Reshaping a minibinder against precorrin-2 dehydrogenase

The target, precorrin-2 dehydrogenase from Prevotellaceae (possibly one domain of it): MEYLPISIRISDARILIVGGGKVATHKAQILHRFTDKATVIAKEISDEIKALPFTTIERPFREKDLDGINLLFVVTGDHELNHQIKDLASKRGILTSVCDDPAACDFISPAIYRQDNLTIAVGSDSRDVKRSIRVRNRIQQAIENGELDIE

The starting binder, 63 residues long: DIKKLLKELKKFYKKEKPDSITVDSDEKDEDGNKLVFVIVKKNGKQRHYLYDEDGELLEAYEN

Modelled complex:
């Protein structure tokens, strides 16, 4: 399976995270490095997510929550619910990531280093995820040690 | 306990009867937290699973 590295403009995008637990918190914190605008919907939403500048809606997901959404992260702890949400999103052509189902993902996350507006992303077409993370960590270490000048 | 988590994940994924399985924790995230990597190969396909040290599935990949 092949992946094309691109940058998607998200300034006007409508981004939804469905889920409010530990994995959703991880995704929201990463997303917050790139934008202050997203919506999080779940029955229970962590305090860490509520501390982010995102809109939070504490209630169960509804199909109409997908109206106008461009980018979707499905990160509930309920595999059957995740599958149902993906099916609804696919009918709308929404780019969707599903945390527990790699075959259902329309995109993957690379290993990311970000400083201000500089992004370094390491991918391996999902063939060697550990290598991608190791290389990102070595780049990060070299920058922090002053061995790689990125100014 | 990271060693216990590695054993539990290996046992869990062996139920799929894979051609091979690798479970290790040799790398960390960007904040220095331990990650656990599971690679399951079966019928010419492979899946990668990335867990945090508490056993929560963070990402899954297929190739």
């Amino acid at each position: 399976m092949e992946y094309l590295p691109i940058s998607i403009r998200i300034s006007d995008a409508r981004i939804l995270i469905v889920g409010g637990g530990k994995v959703a918190t991880h995704k929201a914190q990463i997303l917050h490095r790139f934008t202050d605008k997203a919506t999080v919907i779940a029955k229970e939403i962590s305090d860490e997510i509520k501390a982010l500048p995102f809109t939070t809606i504490e209630r169960p997901f509804r199909e109409k929550d997908l109206d106008g959404i461009n980018l979707l992260f499905v990160v509930t702890g309920d595999h059957e619910l995740n599958h149902q949400i993906k099916d609804l999103a696919s009918k709308r052509g929404i780019l969707t990531s599903v945390c527990d189902d790699p075959a259902a993902c329309d995109f993957i996350s690379p290993a990311i280093y970000r400083q201000d507006n500089l992004t370094i992303a390491v991918g391996s077409d999902s063939r060697d995820v550990k290598r991608s993370i190791r290389v990102r960590n070595r780049i990060q270490q070299a920058i922090e040690n002053g061995e790689l000048d990125i100014e | 306990d990271i060693k216990k988590l590695l054993k539990e994940l290996k046992k869990f994924y062996k139920k799929e009867k894979p051609d091979s399985i690798t479970v290790d924790s040799d790398e960390k995230d960007e904040d220095g937290n331990k990650l656990v990597f599971v690679i399951v190969k079966k019928n010419g396909k492979q899946r990668h699973y990335l867990y945090d040290e508490d056993g929560e599935l963070l990402e899954a990949y297929e190739n």

The site is rich in positive charge. Target K22, K27 and R33 lie on one stretch, and K130, R134 and R136 on a helix that also offers the hydrophobic V129 and I133. The target's C99–P102 and S126–D128 segments complete the surface. The binder meets it with a four-stranded sheet and acidic loops. Every structure and outcome here is a computer prediction, untested by experiment.

Each mutant is built on the current lead, at first the starting binder.

1. The E59R mutant is predicted to bind less tightly than the current lead. On the binder's fourth strand, E59 forms a salt bridge with target K27. Arginine finds a hydrogen bond to the backbone of target S109, but puts a positive charge beside that lysine, a likely penalty. The binder's third strand also loses contacts with target R127, V129 and I133.

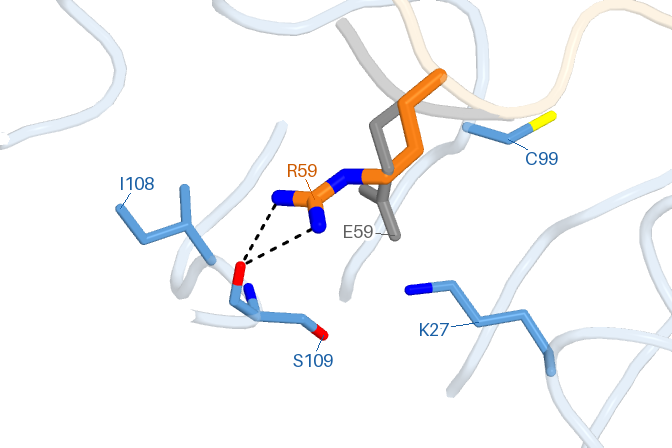
E59R near target K27, C99, I108 and S109, with the old side chain gray, the new one orange and target residues blue. The close-ups each come from a single predicted structure, whose polar contacts are dashed; the discussion ignores those that don't recur across predictions.

2. E59W seems to hurt predicted binding. Tryptophan rests against target C99 but gives up the bridge to K27, and the same third-strand contacts disappear. A bulky ring is probably a poor substitute for a polar partner to the target's lysine.

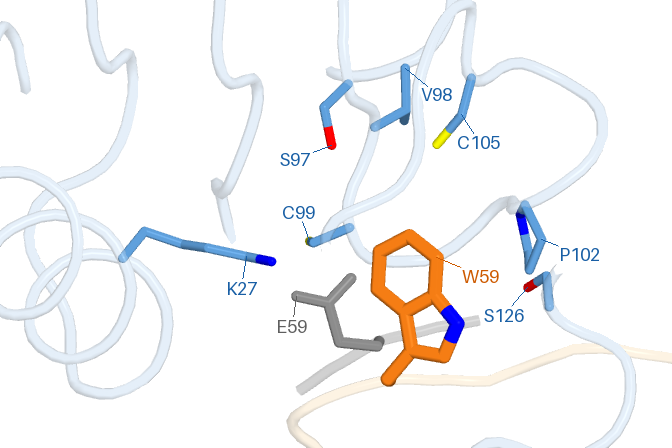
E59W with target K27, V98, C99 and P102.

3. Once R47M/N63L is made, the binder is expected to grip more loosely. R47, on the third strand, only grazes target P102, and methionine makes no lasting contact. The terminal N63 hydrogen-bonds to the backbone of target M1 and D125, whereas leucine just leans on R127. Losing those bonds may matter, though the third strand loosens here too.

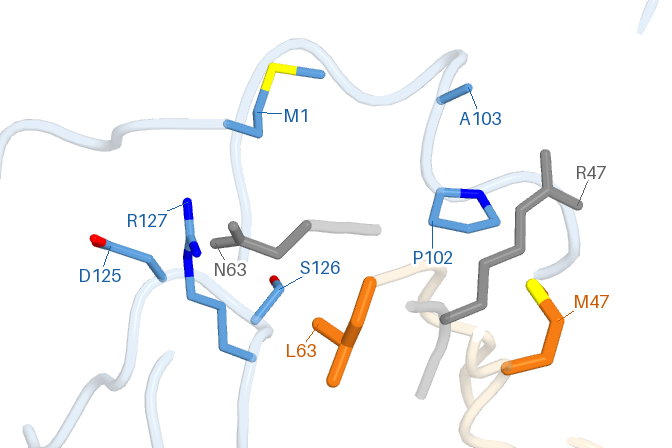
R47M/N63L with target M1, P102, D125, S126 and R127.

4. The E30R/E56D mutant is predicted to bind about as tightly as the current lead. Loop residue E30 bridges to target R33 and R136. Arginine faces them with like charge, yet lies against R33 and keeps the backbone hydrogen bond to target Q140. In another loop, D56 gains a salt bridge to target K22 as binder D52 loses its own. Either the E30 bridges are worth little or gains elsewhere offset them.

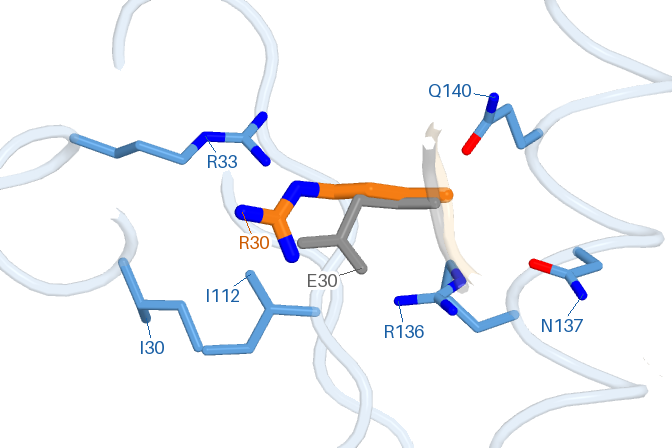
E30R with target R33, R136, N137 and Q140.

5. E27A/Y61K seems to hurt predicted binding badly. The mutant cannot be placed reliably on the target, so only the old contacts offer clues. Loop residue E27 lies along target R134 and hydrogen-bonds to N137, while Y61, on the fourth strand, covers target I108, S126 and V129. Alanine lacks the glutamate's reach, and lysine puts charge on a partly hydrophobic patch. Either could be responsible.

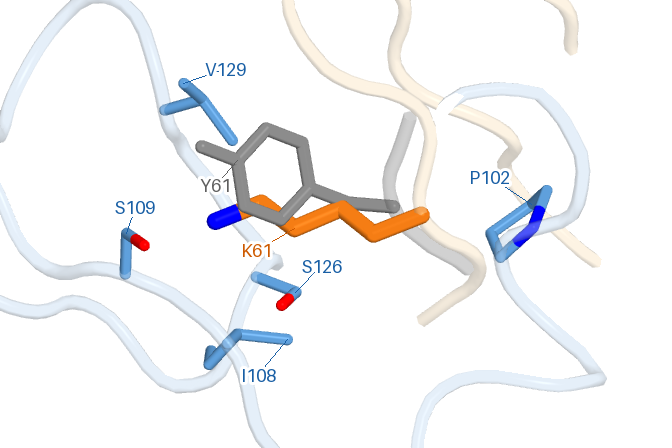
Y61K, laid onto the earlier design's pose, with target I108, S126 and V129.

6. Once E30S/E59Q is made, the binder is expected to grip more tightly. S30 replaces the salt bridges with a hydrogen bond to target R33 and still holds Q140 through its backbone. Q59 hydrogen-bonds to target K27 and the backbone of V98 and C99, and neighboring A60 now pairs backbone to backbone with C99. An amide both donates and accepts hydrogen bonds, which may suit this spot better than glutamate, arginine or tryptophan. Neither change is tested alone, and both enter the current lead.

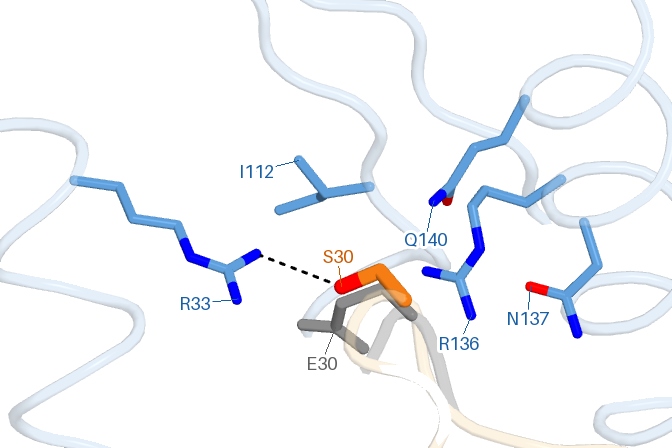
E30S with target R33, R136, N137 and Q140.

7. The L50A/E62D mutant is predicted to bind far less tightly than the current lead. L50, on the third strand, sits against target I133, which alanine no longer reaches. Near the end of the fourth strand, D62 keeps the contact with target P102 and adds a backbone hydrogen bond to S126. The lost hydrophobic packing looks the likelier cause, especially as binder H48 also leaves target V129.

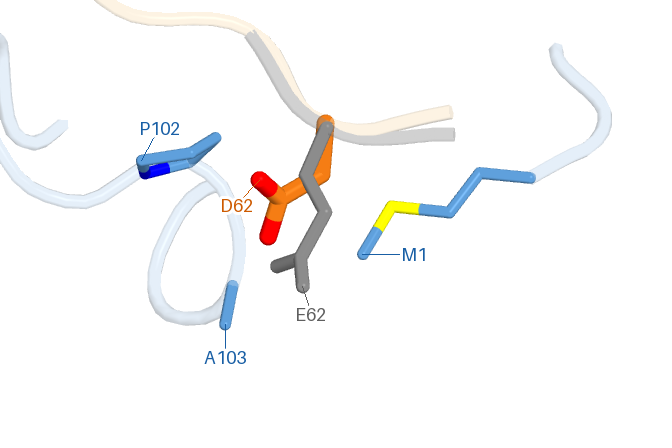
E62D with target M1, P102 and A103.

8. D29W/H48S seems to hurt predicted binding. Loop residue D29 only skims target R136 and N137, and tryptophan settles against target H26 instead. On the third strand, H48 hydrogen-bonds to the backbone of target R127 and touches V129. Serine loses that bond and scarcely reaches V129, so it may simply be too short.

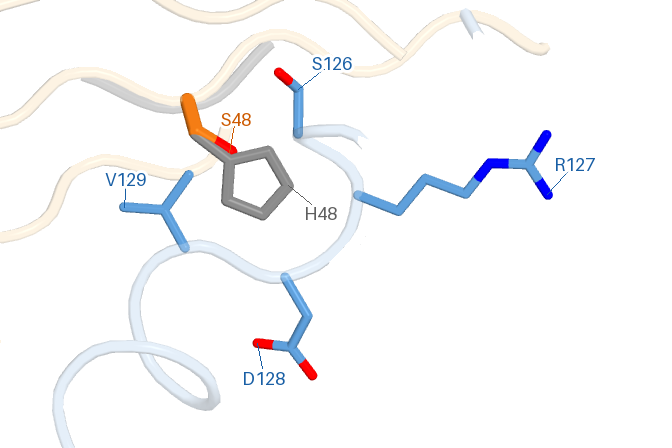
H48S with target S126, R127, D128 and V129.

9. Once L57K/E62Q is made, the binder is expected to grip more loosely. L57, just before the fourth strand, rests on target D100. Lysine forms no salt bridge with that aspartate and only brushes target V23. Q62 keeps P102 and touches target M1. Binder Q59 and A60 lose contacts with target V98 and D100, suggesting that the strand is less well seated.

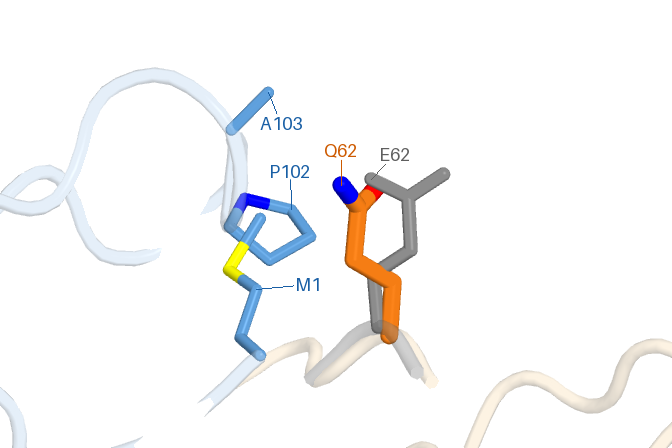
E62Q with target M1, P102 and A103.

10. The N63D mutant is predicted to bind more tightly than the current lead. By this stage, N63 merely lies against target R127. Aspartate instead makes a backbone-to-backbone hydrogen bond with target M1. Extra negative charge may suit this basic surface, but no new salt bridge appears to confirm that. N63D joins the current lead.

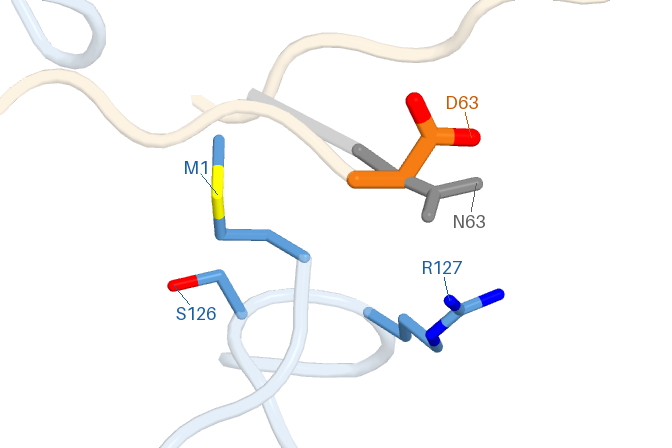
N63D with target M1, S126 and R127.

11. L35K/E62Y seems to hurt predicted binding badly. Loop residue L35 helps cover target I133, while lysine leaves it and hardly meets even target H26. E62 now nestles among target M1, P102 and A103, of which tyrosine keeps only P102. Binder D31 and D52 also lose their bridges to target R33 and K22. Both changes give up packing, so both may contribute.

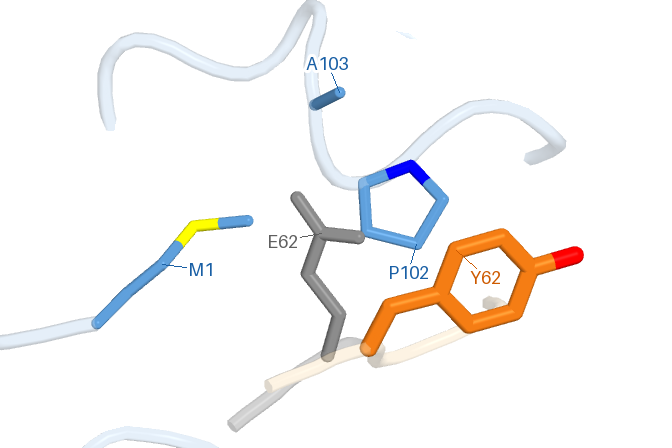
E62Y with target M1, P102 and A103.

12. Once D29L/D54E is made, the binder is expected to grip far more loosely. Leucine at 29 touches target H26, as tryptophan did, while loop residue E54 preserves the bridge to target K22. Binder D31 loses its bridge to target R33, and L58 its backbone bond to K27. A hydrophobic residue at 29 may pull its loop out of place, though the contacts hardly explain so large a drop.

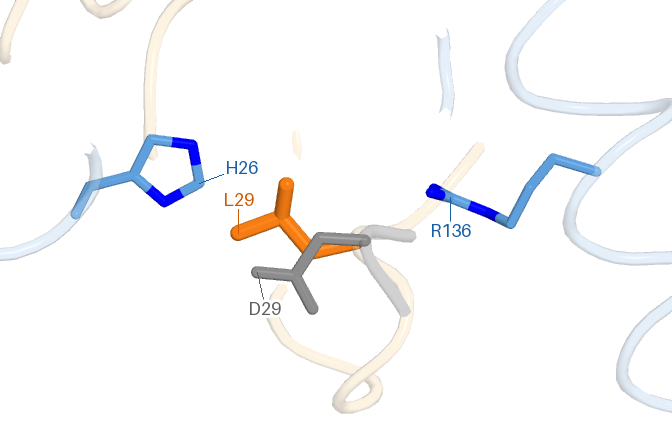
D29L with target H26 and R136.

13. The L57F/L58V mutant is predicted to bind less tightly than the current lead. F57 keeps target D100 and adds C99. At the start of the fourth strand, however, L58 lies against target H26 and bonds through its backbone to K27, and the shorter valine does neither. Binder S30 and D31 also release target R33. These losses plausibly outweigh the ring's extra contact.

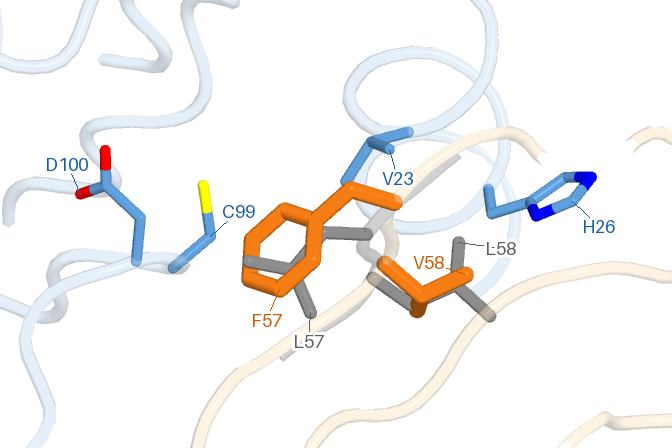
L57F/L58V with target V23, H26, C99 and D100.

14. D26R/E62A seems to hurt predicted binding badly, leaving no dependable bound arrangement. Loop residue D26 forms a salt bridge with target K130, which arginine would be expected to repel. Alanine at 62 removes most of the side chain that meets target M1, P102 and A103. Their separate costs are unknown.

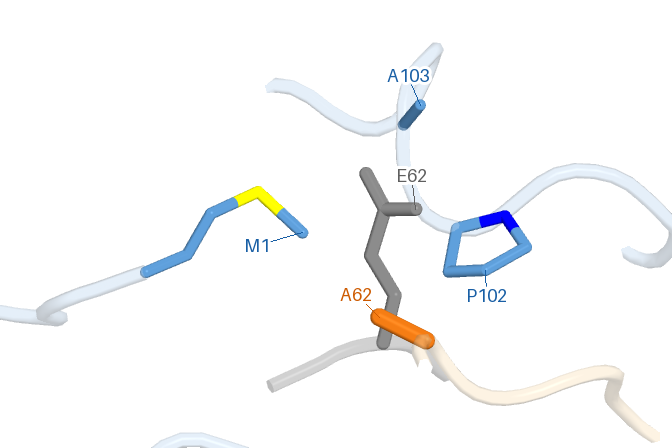
E62A with target M1, P102 and A103.

15. Once E27Y is made, the binder is expected to grip far more loosely. Tyrosine spreads over target K130, I133 and R134 and hydrogen-bonds to R134. But the bond to target N137 goes, as does the bridge from binder D26 to K130. This change stands alone, and it suggests that broader packing cannot replace an acid beside this basic helix.

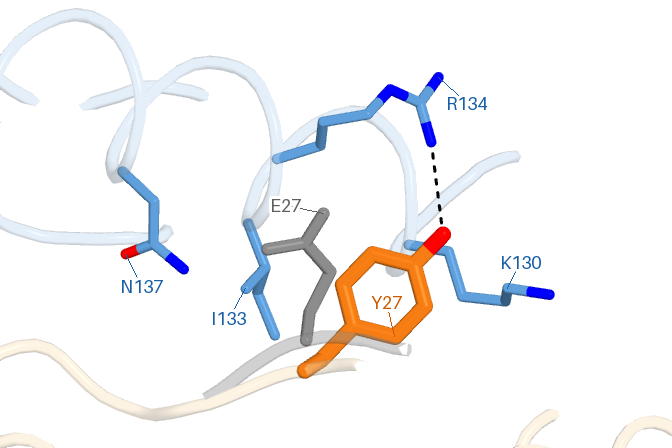
E27Y with target K130, I133, R134 and N137.

16. The F37I/E56T mutant is predicted to bind about as tightly as the current lead. On the second strand, F37 touches target K130 and I133, and isoleucine keeps only K130. T56 has little contact with target K22. Binder E27 picks up packing against K130 and I133, perhaps compensating. Neither change is kept.

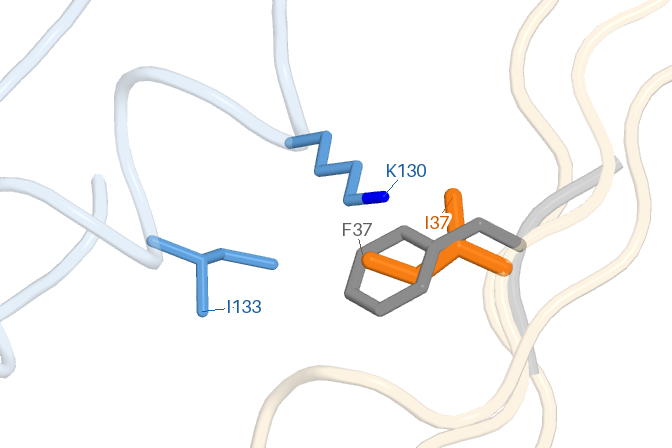
F37I with target K130 and I133.

17. D29M/A60F seems to hurt predicted binding badly, and no trustworthy complex emerges. A60 sits close against target D100 and P102, with its backbone bonded to C99, so a phenyl ring may not fit. Methionine also replaces the lightly contacting D29 with another hydrophobic residue, leaving the cause uncertain.

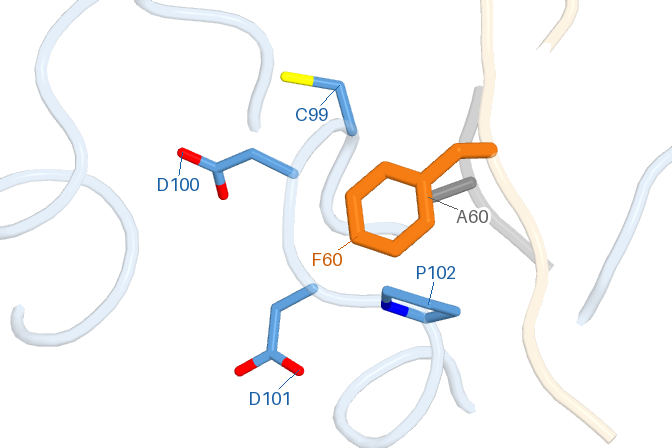
A60F with target C99, D100, D101 and P102.

18. Once E27F/Y61I is made, the binder is expected to grip far more loosely, and its position on the target is unresolved. Phenylalanine cannot make E27's hydrogen bond to target N137, and isoleucine removes the ring lying over target S126 and V129. Given the E27Y result, the change at 27 could be enough to explain this.

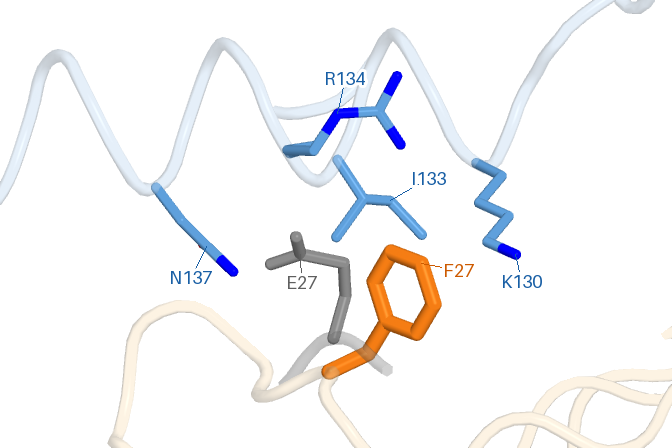
E27F with target K130, I133, R134 and N137.

19. The H48Q/E56N mutant is predicted to bind more tightly than the current lead. Histidine hydrogen-bonds to the backbone of target R127, while glutamine reaches the backbone of S126, R127 and V129 and still packs against V129. N56 stays against target K22, although binder D52 loses its bridge there. The long, flexible amide at 48 is the likelier source of the gain, but it is not tested alone. Both changes are kept.

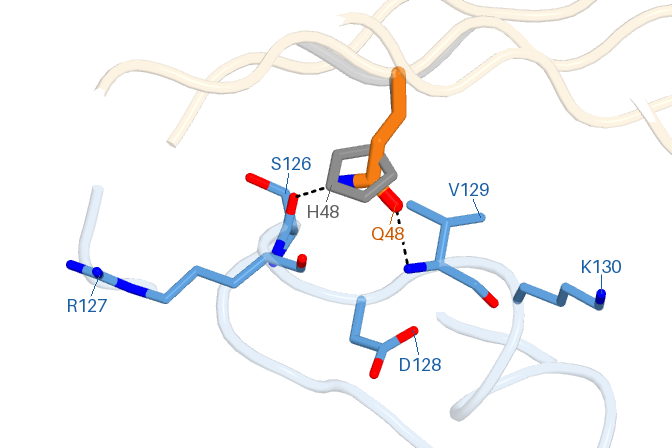
H48Q with target S126, R127, D128, V129 and K130.

The best design overall is E30S/H48Q/E56N/E59Q/N63D: DIKKLLKELKKFYKKEKPDSITVDSDEKDSDGNKLVFVIVKKNGKQRQYLYDEDGNLLQAYED

It is predicted to bind far more tightly than the starting binder, and its interface is modelled with confidence. D63 is no longer among the steady contacts, so its contribution remains unexplained.

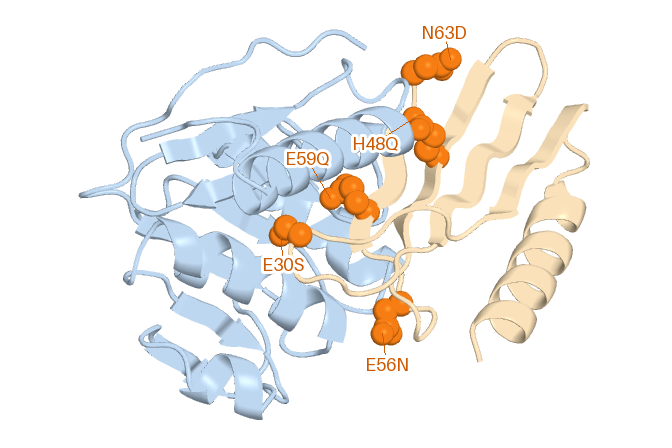
The final complex, with the target pale blue, the binder pale orange and side chains that differ from the start shown as orange spheres.

So what does this target want? The predictions favor acids facing its basic residues: binder D24 and D26 at K130, E27 at R134 and N137, D31 at R33, and D54 at K22. They favor hydrophobic cover for target I133 from binder L35, F37 and L50, with isoleucine apparently tolerated at 37. Where the target exposes backbone, around C99 and S126–V129, they favor glutamine at binder 59 and 48.

Along the binder's fourth strand and its approach, the predictions favor keeping L57 and L58 against target D100 and H26, a small A60 beside C99, aromatic Y61 over V129, and E62 against P102. Aspartate is preferred at binder 63, while 30 and 56 seem more forgiving.

The clearest things to avoid, each tested alone, are arginine or tryptophan at binder 59 and tyrosine at 27. Paired changes also argue, less directly, against positive charge at 26, 35, 57 or 61, hydrophobic residues at 29, bulk at 60, shorter side chains at 48, 50 or 58, and replacing E62.